# Mutations in a minibinder designed against a glyoxalase

The target is a glyoxalase from Alphaproteobacteria, possibly one domain of the full protein. Its site is a patch of aromatic and aliphatic side chains, interspersed with polar groups.

Target sequence: MKLTLHHVNLATDRVGEMAVFYRDVLGLEVPECDVPVLEKERGYSGDVAFVTDGRIQTHLARRDPQAGFRAGQIVNPVASGHIAYRTDDIATFRAHLEAQGIPYSDWGNRAVAGWHQIFFYDPDDNVIEVHQKADGAP

Starting binder sequence: MSRLKRIHFKELKLLAESGGAETIQKYKDVIIDKFGFTEEQFEALKEARRKGVEAALEVARRILQ

Here is the predicted structure of the unmutated complex.
């Protein structure tokens, strides 16, 4: 189970303004490919703007303090945002968290079509995502 | 308070600050099944939220201690 940094999620009440700021001030661009396809009926229906430096995406996501509850899960990934890593073996990573006694929320594909996402806290309560993308999904 | 219970309190705080007693009722199954509240503890949380956010947080703190 190798992890690669995939994106940073910043929760915001001002998605449009944030997108303009990240494009105009930081010079980030709208991704031309690999744009995640959001599922909006299974817990999180907020809008998300995507920008990239060509390697890593930034997801500027509408803050939703009820998203975890709406998805039937504990860890809310869009209250304060999160850092996300991609793996080719989510099942092994999940078993590793269980062996370490680390609580996590398994969101499956409830937020992003074709991804299997899990969320958990680091020791200082920052939210971490680890996900696996299905072949052919963006 | 254990790490898991700190996480539970953090998430319940987000809920209580973003919605009222009817919002808490909407998520009863999650609160009981995932947070481990009894029916009586759930009702106490919901009724405390009718009094306000701080009353709900006080009840949540007591339950999760």
């Amino acid at each position: 189970m190798k992890l690669t940094l995939h994106h940073v999620n910043l929760a915001t009440d001002r998605v449009g303004e944030m997108a303009v700021f990240y494009r105009d001030v930081l010079g980030l661009e709208v991704p031309e490919c690999d744009v995640p396809v959001l599922e909006k009926e299974r817990g999180y229906s907020g809008d998300v703007a995507f920008v990239t430096d060509g390697r890593i995406q930034t997801h500027l996501a509408r803050r939703d303090p009820q998203a975890g509850f709406r998805a039937g899960q504990i860890v809310n990934p869009v209250a304060s945002g999160h850092i996300a890593y991609r793996t080719d073996d989510i099942a092994t990573f999940r078993a590793h968290l269980e062996a370490q006694g680390i609580p996590y929320s398994d969101w499956g594909n409830r937020a992003v079509a074709g991804w299997h996402q899990i969320f958990f806290y680091d020791p200082d309560d920052n939210v971490i995502e680890v996900h696996q993308k299905a072949d052919g999904a963006p | 308070m254990s790490r898991l219970k700190r996480i539970h309190f953090k998430e319940l705080k987000l809920l209580a600050e973003s919605g009222g007693a009817e919002t808490i009722q909407k998520y009863k199954d999650v609160i009981i099944d995932k947070f481990g509240f009894t029916e009586e503890q759930f009702e106490a949380l919901k009724e405390a939220r009718r009094k306000g956010v701080e009353a709900a947080l006080e009840v949540a703190r007591r339950i999760l201690q």

The 65-residue binder initially lays its first two helices across target Phe69, Ile74 and Tyr121. Every mutation is made in the binder, and residues numbered 65 or higher below belong to the target. All structures and outcomes are computed predictions, with nothing measured experimentally. Each step is compared with the current lead, initially the starting design.

## Step 1

The binder receives asparagine in place of Arg3, isoleucine in place of Glu11 and tryptophan in place of Phe35. Arg3 hydrogen-bonds to the target backbone at Tyr121 and Asp122, Glu11 bonds to Tyr121, and both Glu11 and Phe35 touch Phe69 and Ile74.

The variant comes out far behind in the prediction. It has no reliable pose, so contacts cannot identify the cause.

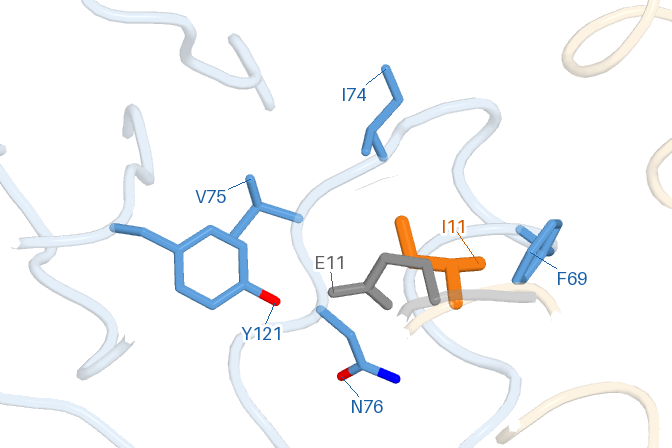
Isoleucine (orange) in place of Glu11 (gray) is overlaid on the lead's pose, with target Phe69, Ile74 and Tyr121 in blue. These views use one predicted model apiece and draw its polar contacts as dashes; the text goes by what most predictions agree on, which may be fewer bonds.

## Step 2

This step puts leucine in place of Arg6, arginine in place of Glu11 and phenylalanine in place of Leu15. Arg6 forms a salt bridge with target Asp125, Glu11 bonds to Tyr121, and Leu15 rests against Gln66 and Phe69.

A large predicted loss follows, and placement becomes uncertain. Removing the salt bridge or crowding Phe69 could contribute.

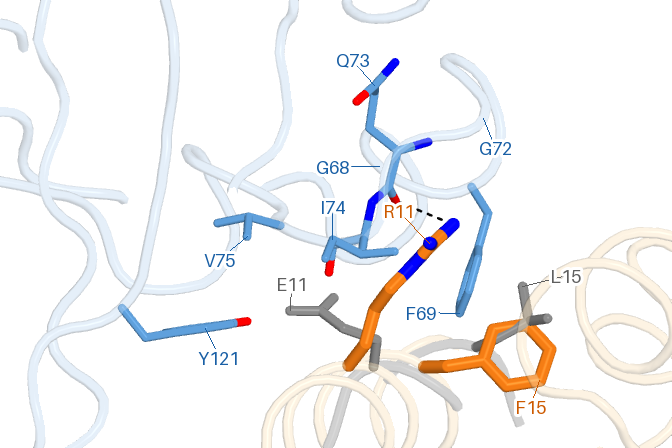
Arginine in place of Glu11 and phenylalanine in place of Leu15 appear with target Phe69 and Ile74.

## Step 3

The mutations are tyrosine in place of Arg6, leucine in place of Glu11 and phenylalanine in place of Leu14. Arg6 pairs with target Asp125, Glu11 meets Phe69, Ile74 and Tyr121, and Leu14 touches Pro65 and Ala79.

Together they are expected to reduce affinity greatly. No dependable pose emerges, and making position 11 hydrophobic does not rescue this combination.

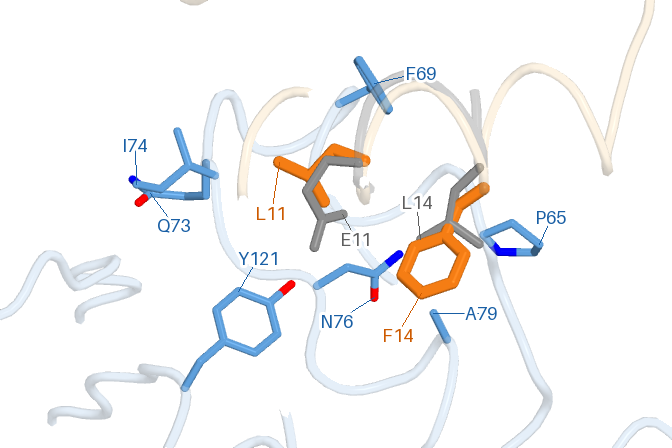
Leucine in place of Glu11 and phenylalanine in place of Leu14 appear with target Pro65, Phe69 and Ile74.

## Step 4

The variant carries phenylalanine in place of Leu15, proline in place of Thr23 and leucine in place of Val30. Leu15 contacts target Gln66 and Phe69, Thr23 grazes Gln66, and Val30 meets Phe69 and Gly72.

It is predicted to bind far more weakly. Phe15 keeps the old partners and Leu30 adds Gln73, but binder Glu11 leaves Phe69, Tyr27 leaves Arg70, and Ser18 loses its backbone bond to Gln66. Proline or the added bulk may shift the helices.

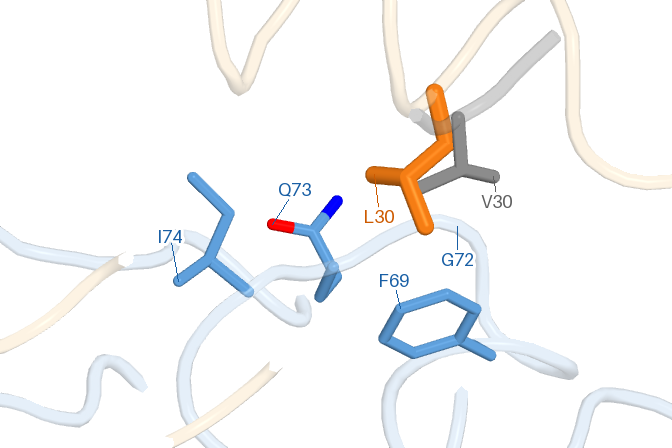
Leucine in place of Val30 is shown with target Phe69, Gly72 and Gln73.

## Step 5

Here the binder has glutamate in place of Ser18 and valine in place of Thr23. Ser18 touches target Pro65 and makes two hydrogen bonds to Gln66, which Thr23 only brushes.

The result is a predicted loss. Val23 stays marginal, while Glu18 touches Pro65 and Gln66 without either bond, suggesting that serine's short side chain fits better.

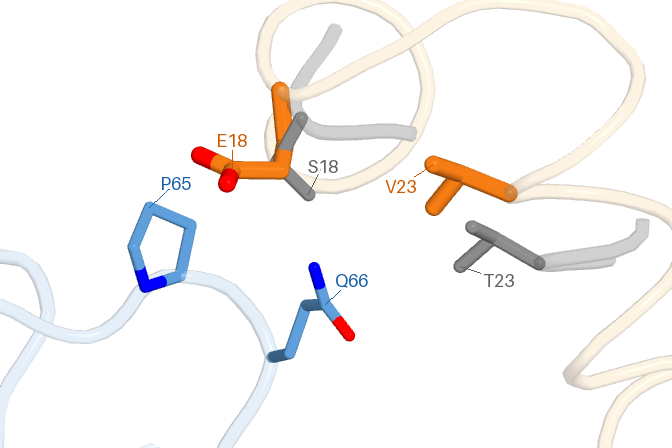
Glutamate in place of Ser18 and valine in place of Thr23 appear with target Pro65 and Gln66.

## Step 6

This step introduces threonine in place of Arg6, valine in place of Ile7 and alanine in place of Gly19. The originals respectively pair with target Asp125, lean on Tyr121 and skim Gln66 from a loop.

Predicted binding is much weaker, with no settled pose. Threonine cannot maintain the salt bridge, although that effect is not isolated.

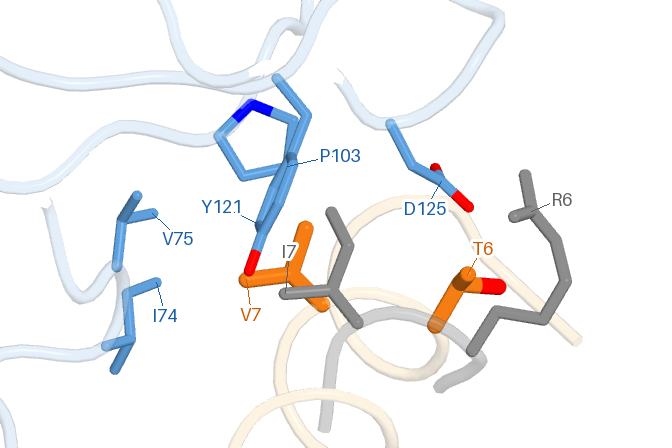
Valine in place of Ile7 and threonine in place of Arg6 appear with target Tyr121 and Asp125.

## Step 7

The first helix takes tyrosine in place of His8, asparagine in place of Lys10 and methionine in place of Ser18. His8 touches target Ile74, Lys10 lies against Tyr121, and Ser18 bonds to Gln66.

The prediction puts this variant far behind and cannot place it reliably. Losing serine's hydroxyl is one possible cause.

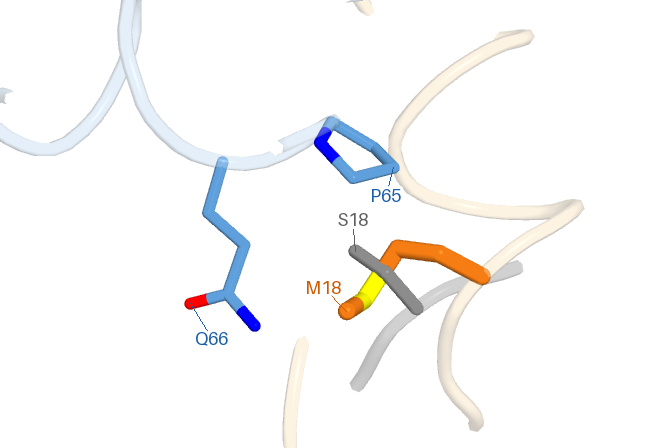
Methionine in place of Ser18 is shown with target Pro65 and Gln66.

## Step 8

The mutations are tyrosine in place of Arg3, which bonds to the target backbone at Tyr121 and Asp122, and alanine in place of Leu4, which covers Pro103.

The pair is expected to reduce affinity. Tyr3 keeps the Tyr121 bond and reaches Pro103, but Ala4 scarcely meets that ring, and binder Ser18 loses its backbone bond. Thinner packing and the missing Asp122 bond may both matter.

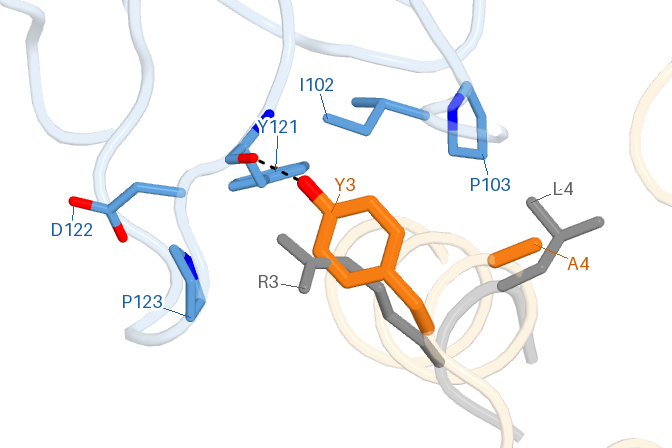
Tyrosine in place of Arg3 and alanine in place of Leu4 appear with target Pro103, Tyr121 and Asp122.

## Step 9

The binder receives glutamine in place of Arg3, histidine in place of Arg6 and leucine in place of Ile7. The originals engage the target backbone, Asp125 and Tyr121, respectively.

This variant comes out behind in the prediction, although Leu7 adds Ile74 and Val75. Gln3 touches Pro103 without the backbone bonds, and His6 hydrogen-bonds to Asp125 without a salt bridge. Extra packing apparently fails to offset weaker polar anchoring.

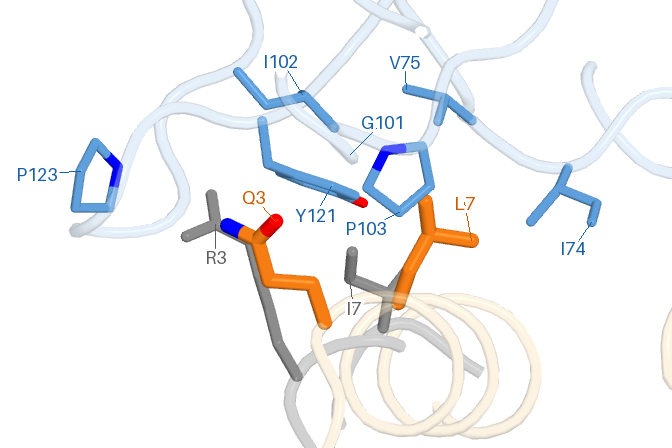
Leucine in place of Ile7 and glutamine in place of Arg3 appear with target Ile74, Pro103 and Tyr121.

## Step 10

This step puts histidine in place of Leu12, phenylalanine in place of Leu15 and leucine in place of Phe35. All three originals contact target Phe69.

The predicted loss is large, and no trustworthy pose remains. Phe15 also features in steps 2 and 4, so its ring may fit poorly, though it is never tested alone.

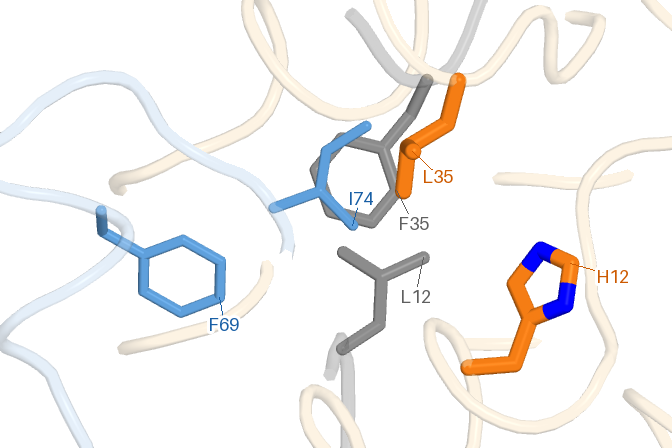
Leucine in place of Phe35 and histidine in place of Leu12 appear with target Phe69 and Ile74.

## Step 11

The variant has arginine in place of Glu11 and phenylalanine in place of Val30. Both originals touch target Phe69, with Glu11 also reaching Ile74 and Tyr121, and Val30 reaching Gly72.

Expected affinity falls sharply and the pose is unresolved. Both replacements are larger, suggesting limited room around Phe69.

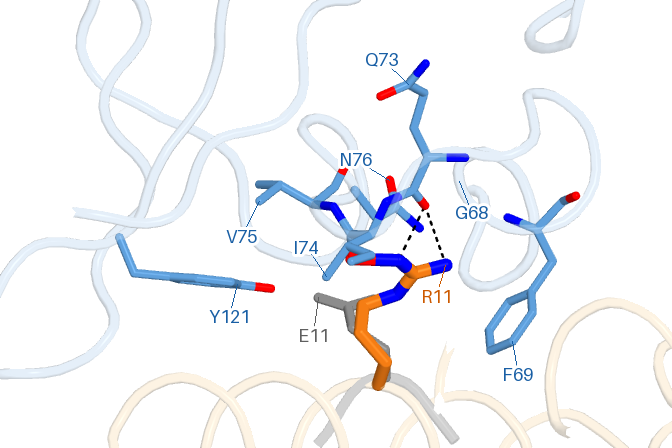
Arginine in place of Glu11 is shown with target Phe69, Ile74 and Tyr121.

## Step 12

The binder takes valine in place of Ile7, phenylalanine in place of Tyr27 and leucine in place of Phe35. Ile7 contacts target Tyr121, Tyr27 meets Phe69 and Arg70, and Phe35 touches Phe69 and Ile74.

It is predicted to bind more tightly and becomes the current lead. Val7 retains Tyr121, Leu35 keeps only Ile74, and Phe27 adds Gln66 to its partners. The ring may settle better without its hydroxyl, but credit cannot be divided among the mutations.

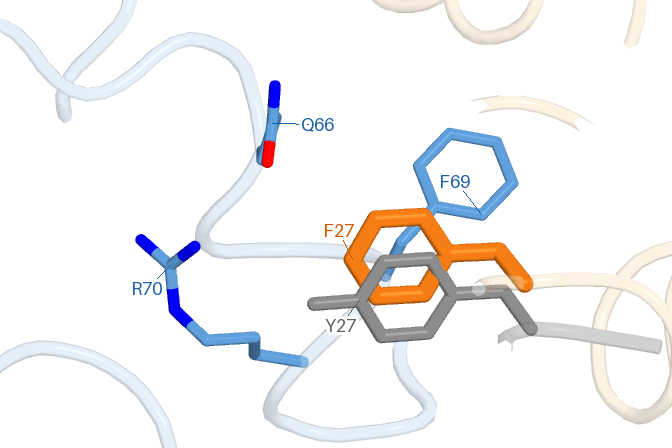
Phenylalanine in place of Tyr27 is shown with target Gln66, Phe69 and Arg70.

## Step 13

The mutations are threonine in place of Val7, arginine in place of Lys10 and tyrosine in place of Phe27. Val7 and Lys10 touch target Tyr121, Lys10 also meets Asp125, and Phe27 spans Gln66, Phe69 and Arg70.

The variant falls behind in the prediction. Those contacts persist, Arg10 adds a salt bridge to Asp125, and Tyr27 hydrogen-bonds to Gln66. The new bonds may not repay the cost of stripping water from polar groups.

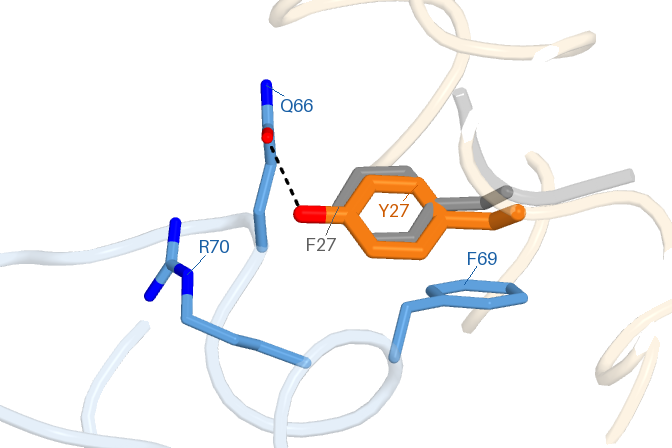
Tyrosine in place of Phe27 is shown with target Gln66, Phe69 and Arg70.

## Step 14

This step introduces aspartate in place of Leu14, tyrosine in place of Ser18 and methionine in place of Lys34. Leu14 touches target Ala79, Ser18 engages Pro65 and Gln66, and Lys34 lies along Ile74.

Much weaker binding is predicted, without a credible pose. A charge beside nonpolar Ala79 and a bulky ring at position 18 are plausible liabilities.

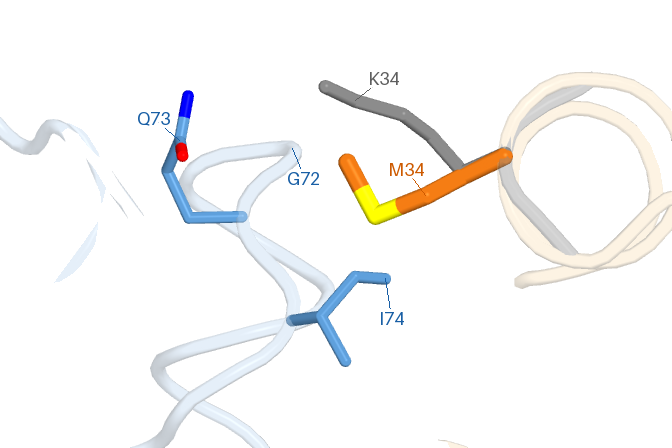
Methionine in place of Lys34 is overlaid on the lead's pose, with target Gly72, Gln73 and Ile74.

## Step 15

The variant carries valine in place of Leu12, which now only grazes target Phe69, and glutamate in place of Asp33, which has no persistent target contact.

The pair is expected to enhance affinity and is carried forward. Neither new residue steadily touches the target, but binder Leu14 gains Pro65 and Phe69, and Glu11 trades some packing for a bond to the Val75 backbone. Ser18 loses its bond to Gln66. The benefit is probably indirect, through altered seating of the first helix.

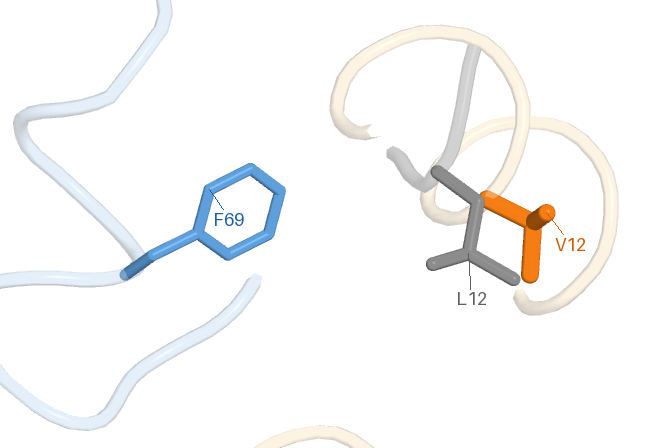
Valine in place of Leu12 is shown with target Phe69.

## Step 16

The binder receives lysine in place of His8, alanine in place of Glu11 and leucine in place of Lys26. Of these, only Glu11 steadily contacts the target, touching Ile74 and bonding to Val75 and Tyr121.

Predicted affinity is essentially unchanged, and the current lead stays. Ala11 touches Phe69 and Ile74, while binder Val7 gains Ile74 and Leu14 gains Asn76. Closer packing may compensate for glutamate's lost bonds.

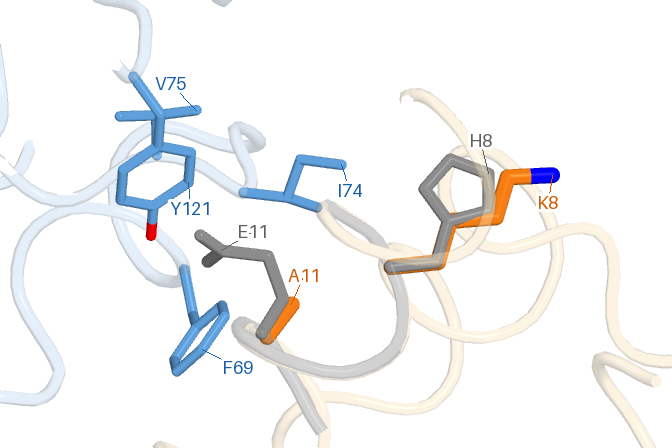
Alanine in place of Glu11 and lysine in place of His8 appear with target Phe69, Ile74 and Tyr121.

## Step 17

This step puts alanine in place of Glu11, valine in place of Phe42 and alanine in place of Val59. Glu11 engages target Ile74, Val75 and Tyr121; the others, in the third and fourth helices, lack lasting target contacts.

A predicted gain makes this the current lead. Ala11 touches Ile74, Val7 and Leu14 extend their packing as in step 16, and Ser18 regains a bond to Gln66. Because Ala11 also appears in that neutral variant, its companions probably matter, though contacts do not show how.

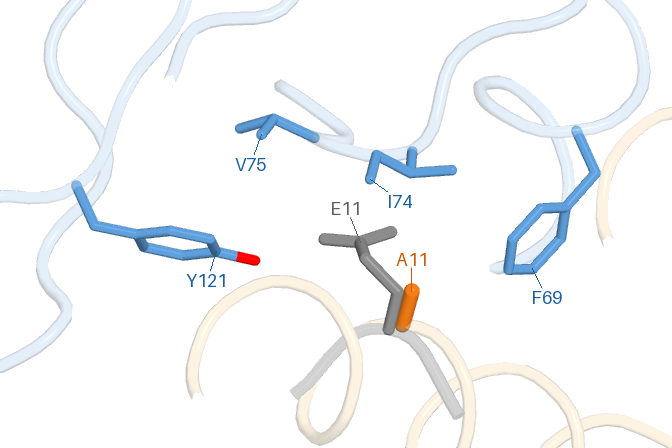
Alanine in place of Glu11 is shown with target Ile74, Val75 and Tyr121.

## Step 18

The mutations are methionine in place of Leu4 and arginine in place of both Leu14 and Leu15. Leu4 covers target Pro103, Leu14 sits among Pro65, Phe69, Asn76 and Ala79, and Leu15 touches Phe69.

The variant trails far behind in the prediction, with no secure pose. Two long, charged side chains probably suit this largely nonpolar patch poorly.

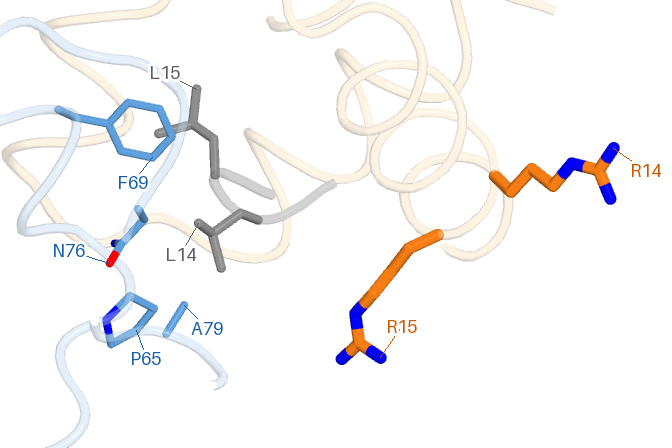
Arginines in place of Leu14 and Leu15 are overlaid on the lead's pose, with target Pro65, Phe69 and Ala79.

## The resulting design and what the target favors

The design from step 17 is the best overall, far ahead of the start in the prediction. It carries forward Val7, Ala11, Val12, Phe27, Glu33, Leu35, Val42 and Ala59.

Final binder sequence: MSRLKRVHFKAVKLLAESGGAETIQKFKDVIIEKLGFTEEQVEALKEARRKGVEAALEAARRILQ

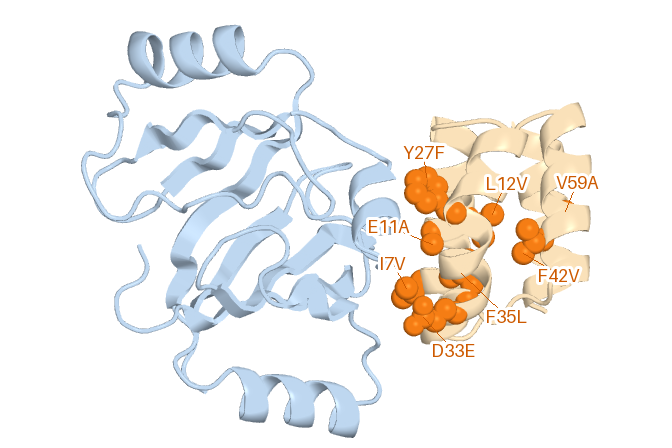
The final complex shows the target in pale blue and the binder in pale orange, with mutated side chains as orange spheres.

The predictions favor a compact, nonpolar center: binder Val7 and Ala11 against target Ile74, Leu14 and Leu15 around Phe69, and Leu4 on Pro103. From the second helix, they favor Phe27 across target Gln66, Phe69 and Arg70, a small Val30 beside Gly72, and Lys34 and Leu35 against Ile74. At the edges, they favor binder Arg3 by target Ile102 and Pro103, Arg6 paired with Asp125, Lys10 along Tyr121, and Ser18 hydrogen-bonded to Gln66.

Since all mutations come in groups, these individual preferences remain inferences. The predictions disfavor combinations with charge at binder positions 14 or 15, larger residues at 15, 18 or 30, isoleucine, leucine or arginine at 11, or loss of Arg3 or Arg6. Overall, they favor close fit around target Phe69 and Ile74 over added bulk or extra polar bonds.